# Fitting a minibinder to a DAC domain-containing protein

A strand tyrosine, flanked by proline-bearing loops and a hydrophobic helical patch, distinguishes this site on a DAC domain-containing protein from Gammaproteobacteria. All structures and binding effects described here are computed and would need experiments to confirm them.

Target sequence: MTPPERLRNLLLKVRDSLPNEEFCGVGVVVSRDIQLLPIASLCTDASLPAQQDLVEQIAECSLRSRSCHDGFQILSDKWQLIQRNQYFAPFPPADFRELIGSVNVGSRHMAARFGSLIESVVCTGLLSERDGVIVFEGGQPLD

Starting 63-residue minibinder: MTEREWEVYMALLPFVAKLRRESPPEHPDEPIVAWIDKKTSEAVAIVRYKGKLYEIRMKIIGN

Each variant derives from the best design so far, the parent sequence, which stays unchanged unless the replacements are retained. Replacements are always in the binder, and their contact partners always in the target.

## The first helix and strand

The first variant is M1→W/Y9→L/I32→Y/W35→S. In the parent, M1 and Y9 touch target F91, Y9 hydrogen-bonds to the A89 backbone, I32 meets Y87, and W35 covers P92, R97 and I100. Computationally, the variant binds far less favorably. It has no reliable pose, so the loss of two aromatic contacts is only a possible cause.

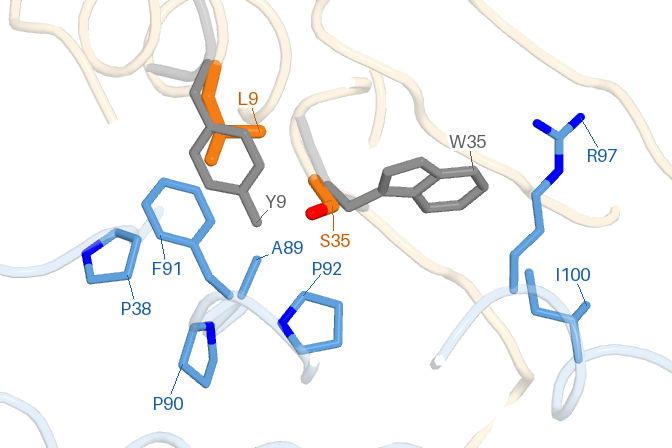
W35→S and Y9→L are overlaid on the parent pose near target A89, F91 and P92, with old side chains gray, new ones orange and target residues blue. The close-ups each come from a single predicted structure, whose polar contacts are dashed; some don't hold up in repeat predictions, and the text doesn't count them.

L13→I/V33→F alters a leucine lying against target P38, I39, Y87 and A89, and a valine against F96 and I100. Predicted affinity improves, and both replacements are retained. I13 keeps most of its partners, while F33 adds target S107. The larger ring may fill the hydrophobic patch better, although neither replacement is tested alone.

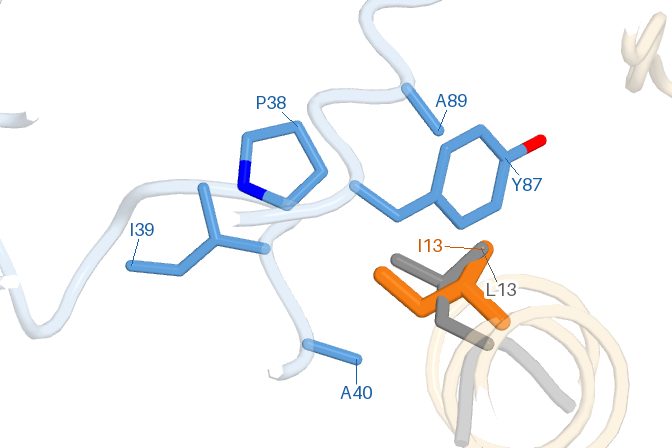
L13→I is shown with target P38, I39, Y87 and A89.

In P25→K/P31→A/A34→S/W35→Y, only W35 starts with substantial contacts, at target P92, F96, R97 and I100. Modelled affinity decreases. A31 and S34 gain hydrogen bonds to target S107 and Y87, respectively, but Y35 keeps only P92, so the new bonds may not repay the lost packing.

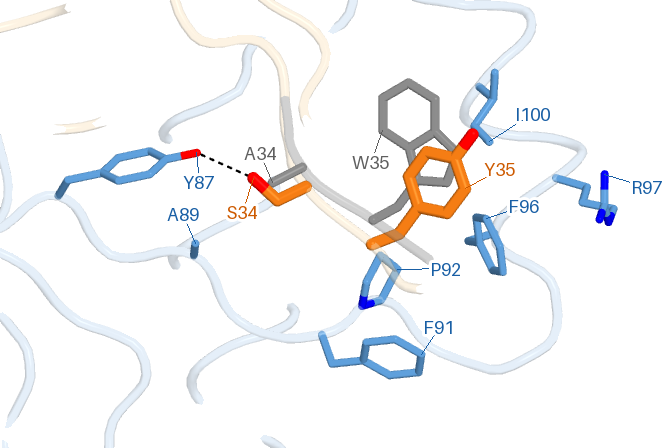
W35→Y and A34→S are shown with target Y87, P92, F96 and I100.

P14→A/F33→V changes a proline grazing target A40 and the ring against F96, I100 and S107. The prediction is a setback. A14 remains marginal, while V33 touches target F96 and V105 but misses I100, making the smaller side chain at 33 the likelier cause.

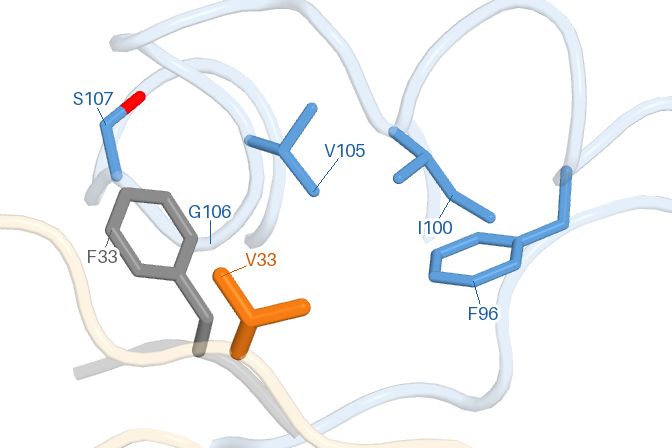
F33→V is shown with target F96, I100 and V105.

Y9→H/P14→F/A17→I/I32→T involves Y9 at target A89 and F91, and three residues around A40 and Y87. Computed binding is much less favorable, with no dependable pose. Added bulk may crowd target A40, though losing Y9 could matter as much.

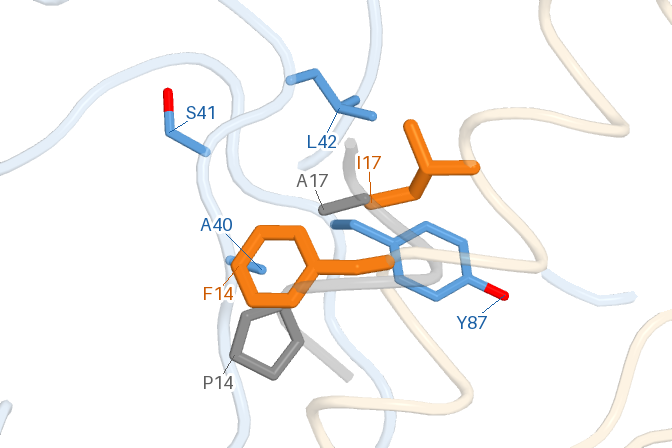
A17→I and P14→F are shown near target A40, L42 and Y87.

V16→T/I32→L/F33→L/E55→D replaces two partners of target Y87, the ring at F96 and I100, and a salt bridge to R97. Predicted affinity declines sharply. T16 and L32 still meet Y87, but L33 merely brushes target M110 and D55 loses the bridge. Either loss could contribute.

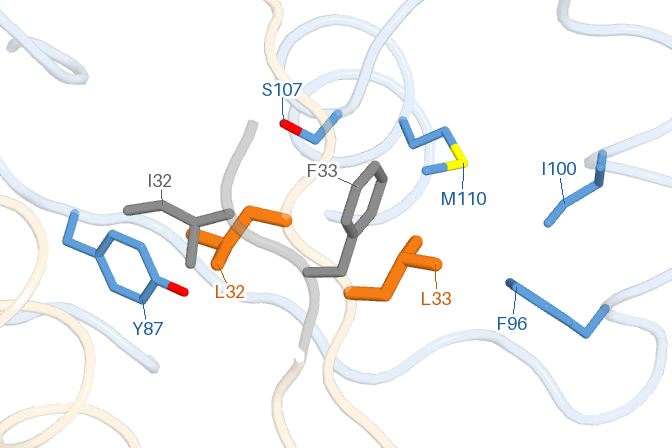
F33→L and I32→L are shown with target Y87, F96, I100 and M110.

M1→G/R21→N/P28→N/F33→L changes that same ring, along with M1 at target F91, P28 at C24, and R21, which bonds to the S41 backbone and lies along L42 and C43. Expected affinity decreases greatly. No pose is trustworthy, perhaps because several anchors are shortened together.

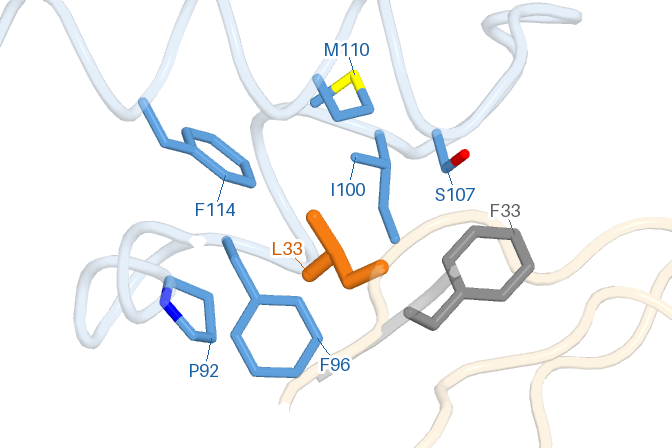
F33→L is shown with target F96, I100 and F114.

## The helix and the adjoining loop

Y9→I/D29→N replaces the tyrosine at target A89 and F91 and an aspartate paired with R108. The computed result is a large setback. The pose shifts, and neither new residue holds a contact. Isoleucine has neither ring nor hydroxyl, which plausibly explains its disengagement.

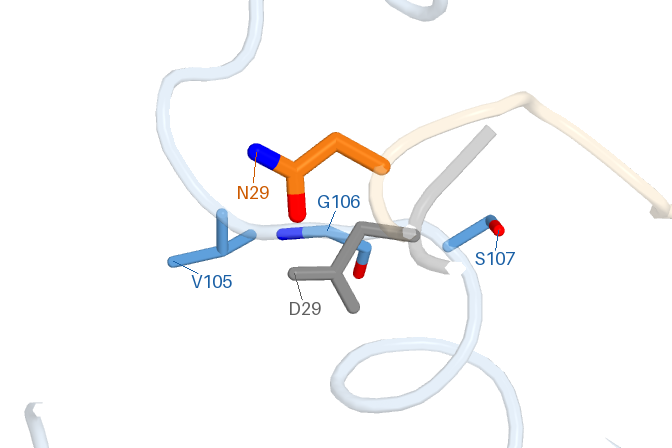
D29→N is shown near target V105, G106 and S107, with the parent overlaid on the new pose.

M10→Q/P14→E/R20→M/I32→Q changes residues at target P38, A40, L42 and Y87, respectively; R20 also forms a salt bridge with D70. The variant is predicted to bind more favorably and becomes the parent sequence. Q10 and Q32 make only glancing contacts, E14 rests on target A40, and M20 spans L42 and Y87. Flexible hydrophobic packing may outweigh the lost bridge, but no single replacement can be credited.

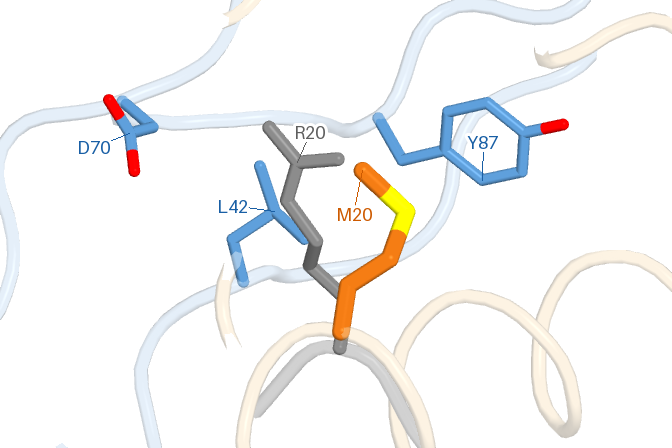
R20→M is shown with target L42, D70 and Y87.

M1→W/M20→F/D29→H/I36→Y alters two partners of target F91, the methionine at L42 and Y87, and D29 at G106 and R108. Modelled affinity declines. Both F91 contacts survive, but F20 misses Y87 and H29 disengages. A rigid ring may suit position 20 less well than methionine.

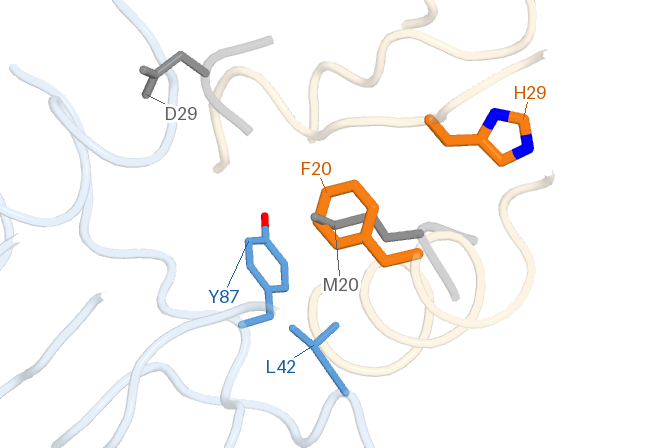
D29→H and M20→F are shown with target L42 and Y87, with the parent overlaid on the new pose.

## Around target P92, Y87 and S107

P25→K/W35→Y/L53→F changes a tryptophan now resting only on target P92 and two residues without stable contacts. The prediction is a setback. Y35 adds target F96 and a hydrogen bond to R97, and K25 grazes D70, while binder P28 and F33 lose R108 and M110, respectively. These mixed changes identify no clear cause.

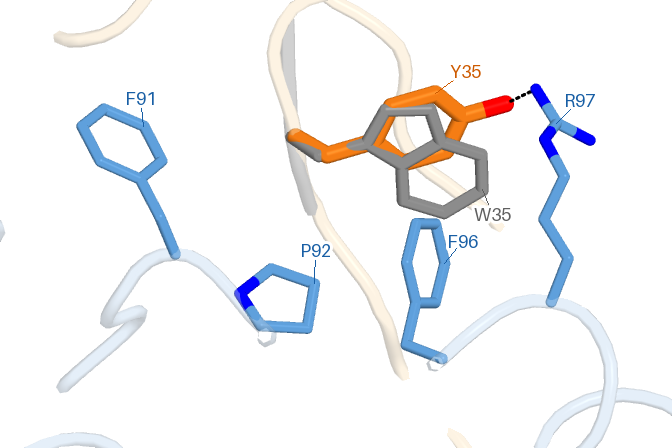
W35→Y is shown with target P92, F96 and R97.

P25→K/W35→Y replaces just the free proline and the tryptophan on target P92. Computationally, it binds less favorably. Y35 touches P92 and I100, and binder P28 again loses target R108. A decline therefore does not require L53→F.

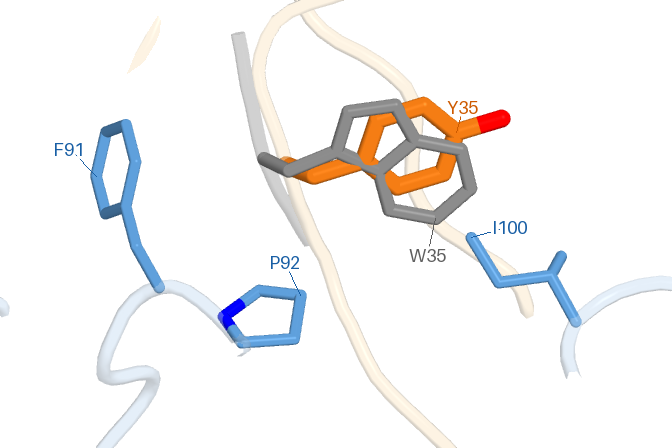
W35→Y is shown with target F91, P92 and I100.

I13→R/E14→R/A17→L/Q32→E alters the surface facing target P38, I39, A40 and Y87. Predicted affinity declines steeply, and no reliable pose emerges. Burying arginine among largely nonpolar residues, or crowding position 17, could be responsible.

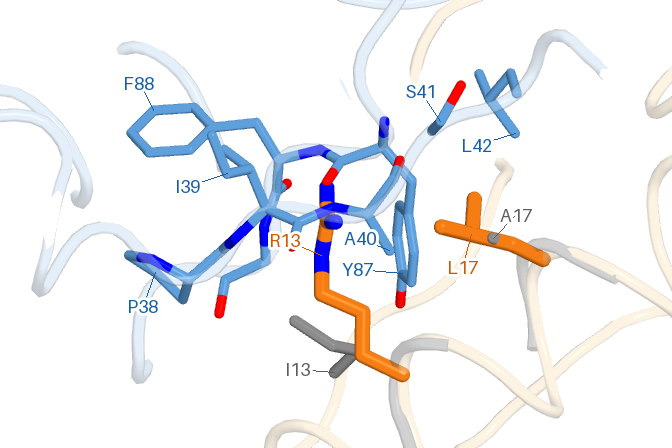
I13→R and A17→L are overlaid on the parent pose near target P38, A40 and Y87.

D29→E/E30→D swaps acids that hydrogen-bond to target R108 and S107, respectively. Modelled affinity is roughly maintained. D30 keeps its bond, while E29 gains a salt bridge to R108 and bonds along the backbone from S107 to H109. The cost of shedding water may offset these additions.

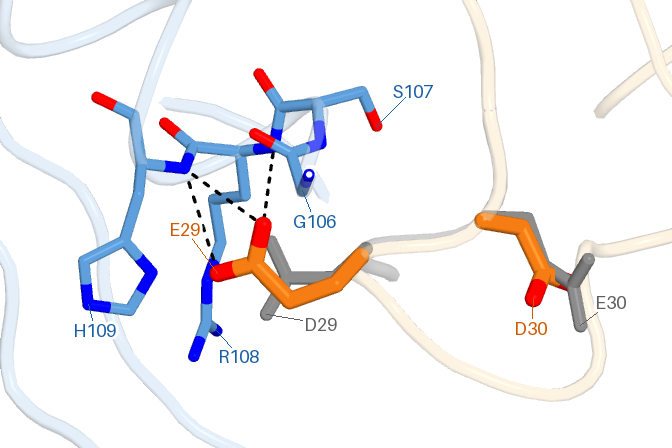
D29→E and E30→D are shown with target S107, R108 and H109.

P25→K/H27→D/W35→Y changes two unengaged loop residues and the tryptophan on target P92. The computed outcome is a setback. Y35 meets P92 and F96 while K25 and D27 stay free, so the contacts offer no explanation.

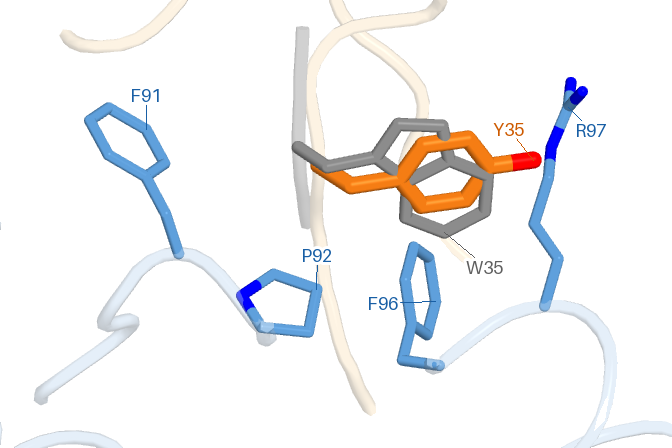
W35→Y is shown with target F91, P92 and F96.

M20→K/D29→L/Q32→V/W35→Y involves M20 at target L42 and Y87, D29 at G106 and R108, the marginal Q32, and W35 at P92. Predicted binding is comparable to the parent's. K20 forms a salt bridge with target D70, L29 disengages, and Y35 adds F96. Either the other replacements compensate for Y35, or P25→K, absent here, contributes to the earlier declines.

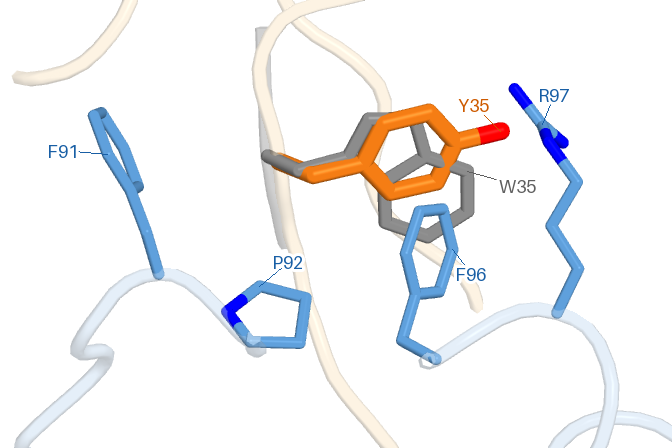
W35→Y is shown with target F91, P92, F96 and R97.

## The periphery and the helix face

T2→S/H27→D/M58→Y changes three residues lacking stable target contacts. Predicted affinity improves, and all three are retained. The new residues are equally unengaged, so contacts do not explain the gain; an effect on the binder's fold or charge is possible.

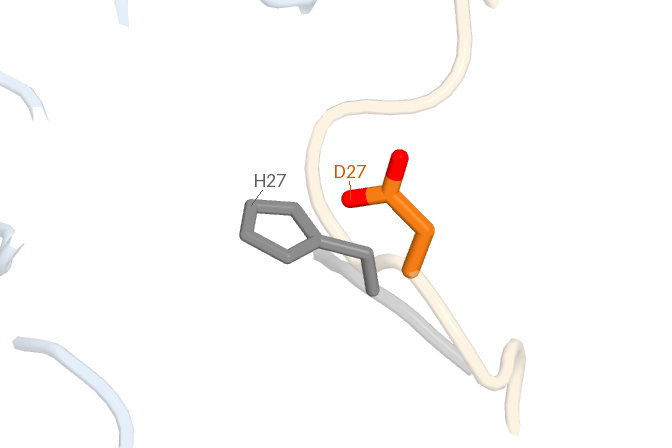
H27→D is shown, with no target residue close enough to draw.

K18→E/D29→A replaces a free lysine and an aspartate now engaging target G106, S107 and R108. Expected affinity increases, and the pair is carried forward. Neither new residue holds a contact, but binder P31 gains target Y87 and a backbone bond to S107, and F33 gains P92. Releasing the loop may let the strand settle, although E18 could also contribute.

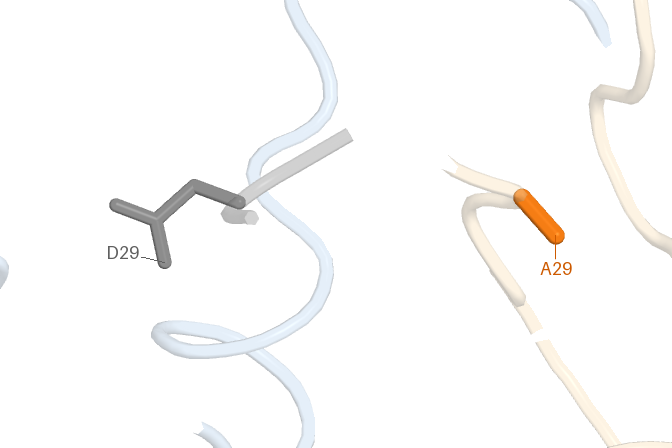
D29→A is shown with the parent overlaid on the new pose and no target residue near enough to draw.

I13→V/P24→S/W35→Y/Y58→M alters I13 at target P38, I39, A40 and Y87, W35 at F96, and two unengaged residues. The prediction is a large setback, without a dependable pose. Reduced packing at 13 and 35 may be responsible, as may the reversal at 58.

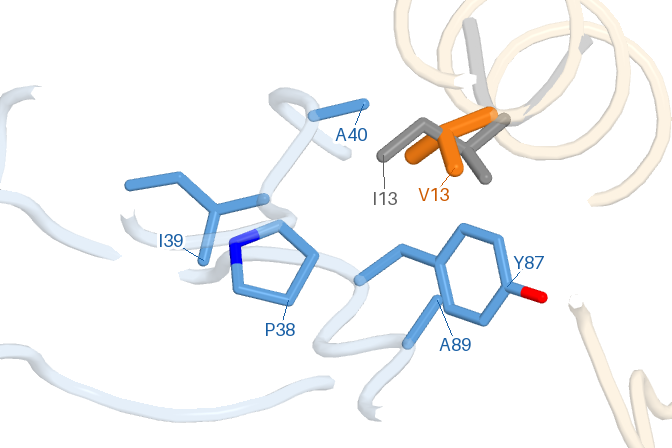
I13→V is overlaid on the parent pose near target P38, I39, A40 and Y87.

## The interface as a whole

The best design is the variant that adds K18→E/D29→A, and it is predicted to bind far better than the starting sequence, with a confidently modelled interface. Altogether it carries T2→S/M10→Q/L13→I/P14→E/K18→E/R20→M/H27→D/D29→A/I32→Q/V33→F/M58→Y.

Final sequence: MSEREWEVYQALIEFVAELMRESPPEDPAEPQFAWIDKKTSEAVAIVRYKGKLYEIRYKIIGN

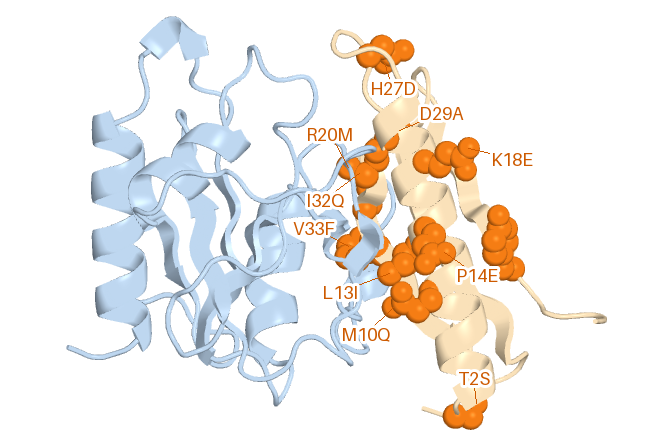
The final complex shows the target in pale blue, the binder in pale orange, and side chains changed from the start as orange spheres.

Because replacements come in groups, preferences at single positions remain inferences. The predictions favor a nonpolar binder face around target Y87, built from I13, V16, a small A17, a flexible M20 and P31. They also favor phenylalanine at binder position 33, which ends among target P92, F96, L99, I100 and F114. Binder Y9 and R21 supply hydrogen bonds to the target backbone at A89 and S41. Further packing comes from binder W6 on target L36 to P38, M1 and I36 on F91, and W35 on F96.

The predictions argue against replacing Y9, shrinking F33, enlarging A17, or shortening or charging I13, and no variant with tyrosine at 35 improves on its parent. Polar contacts from binder position 29 appear dispensable. On the whole, the models favor well-fitted hydrophobic side chains and a few backbone hydrogen bonds over additional salt bridges.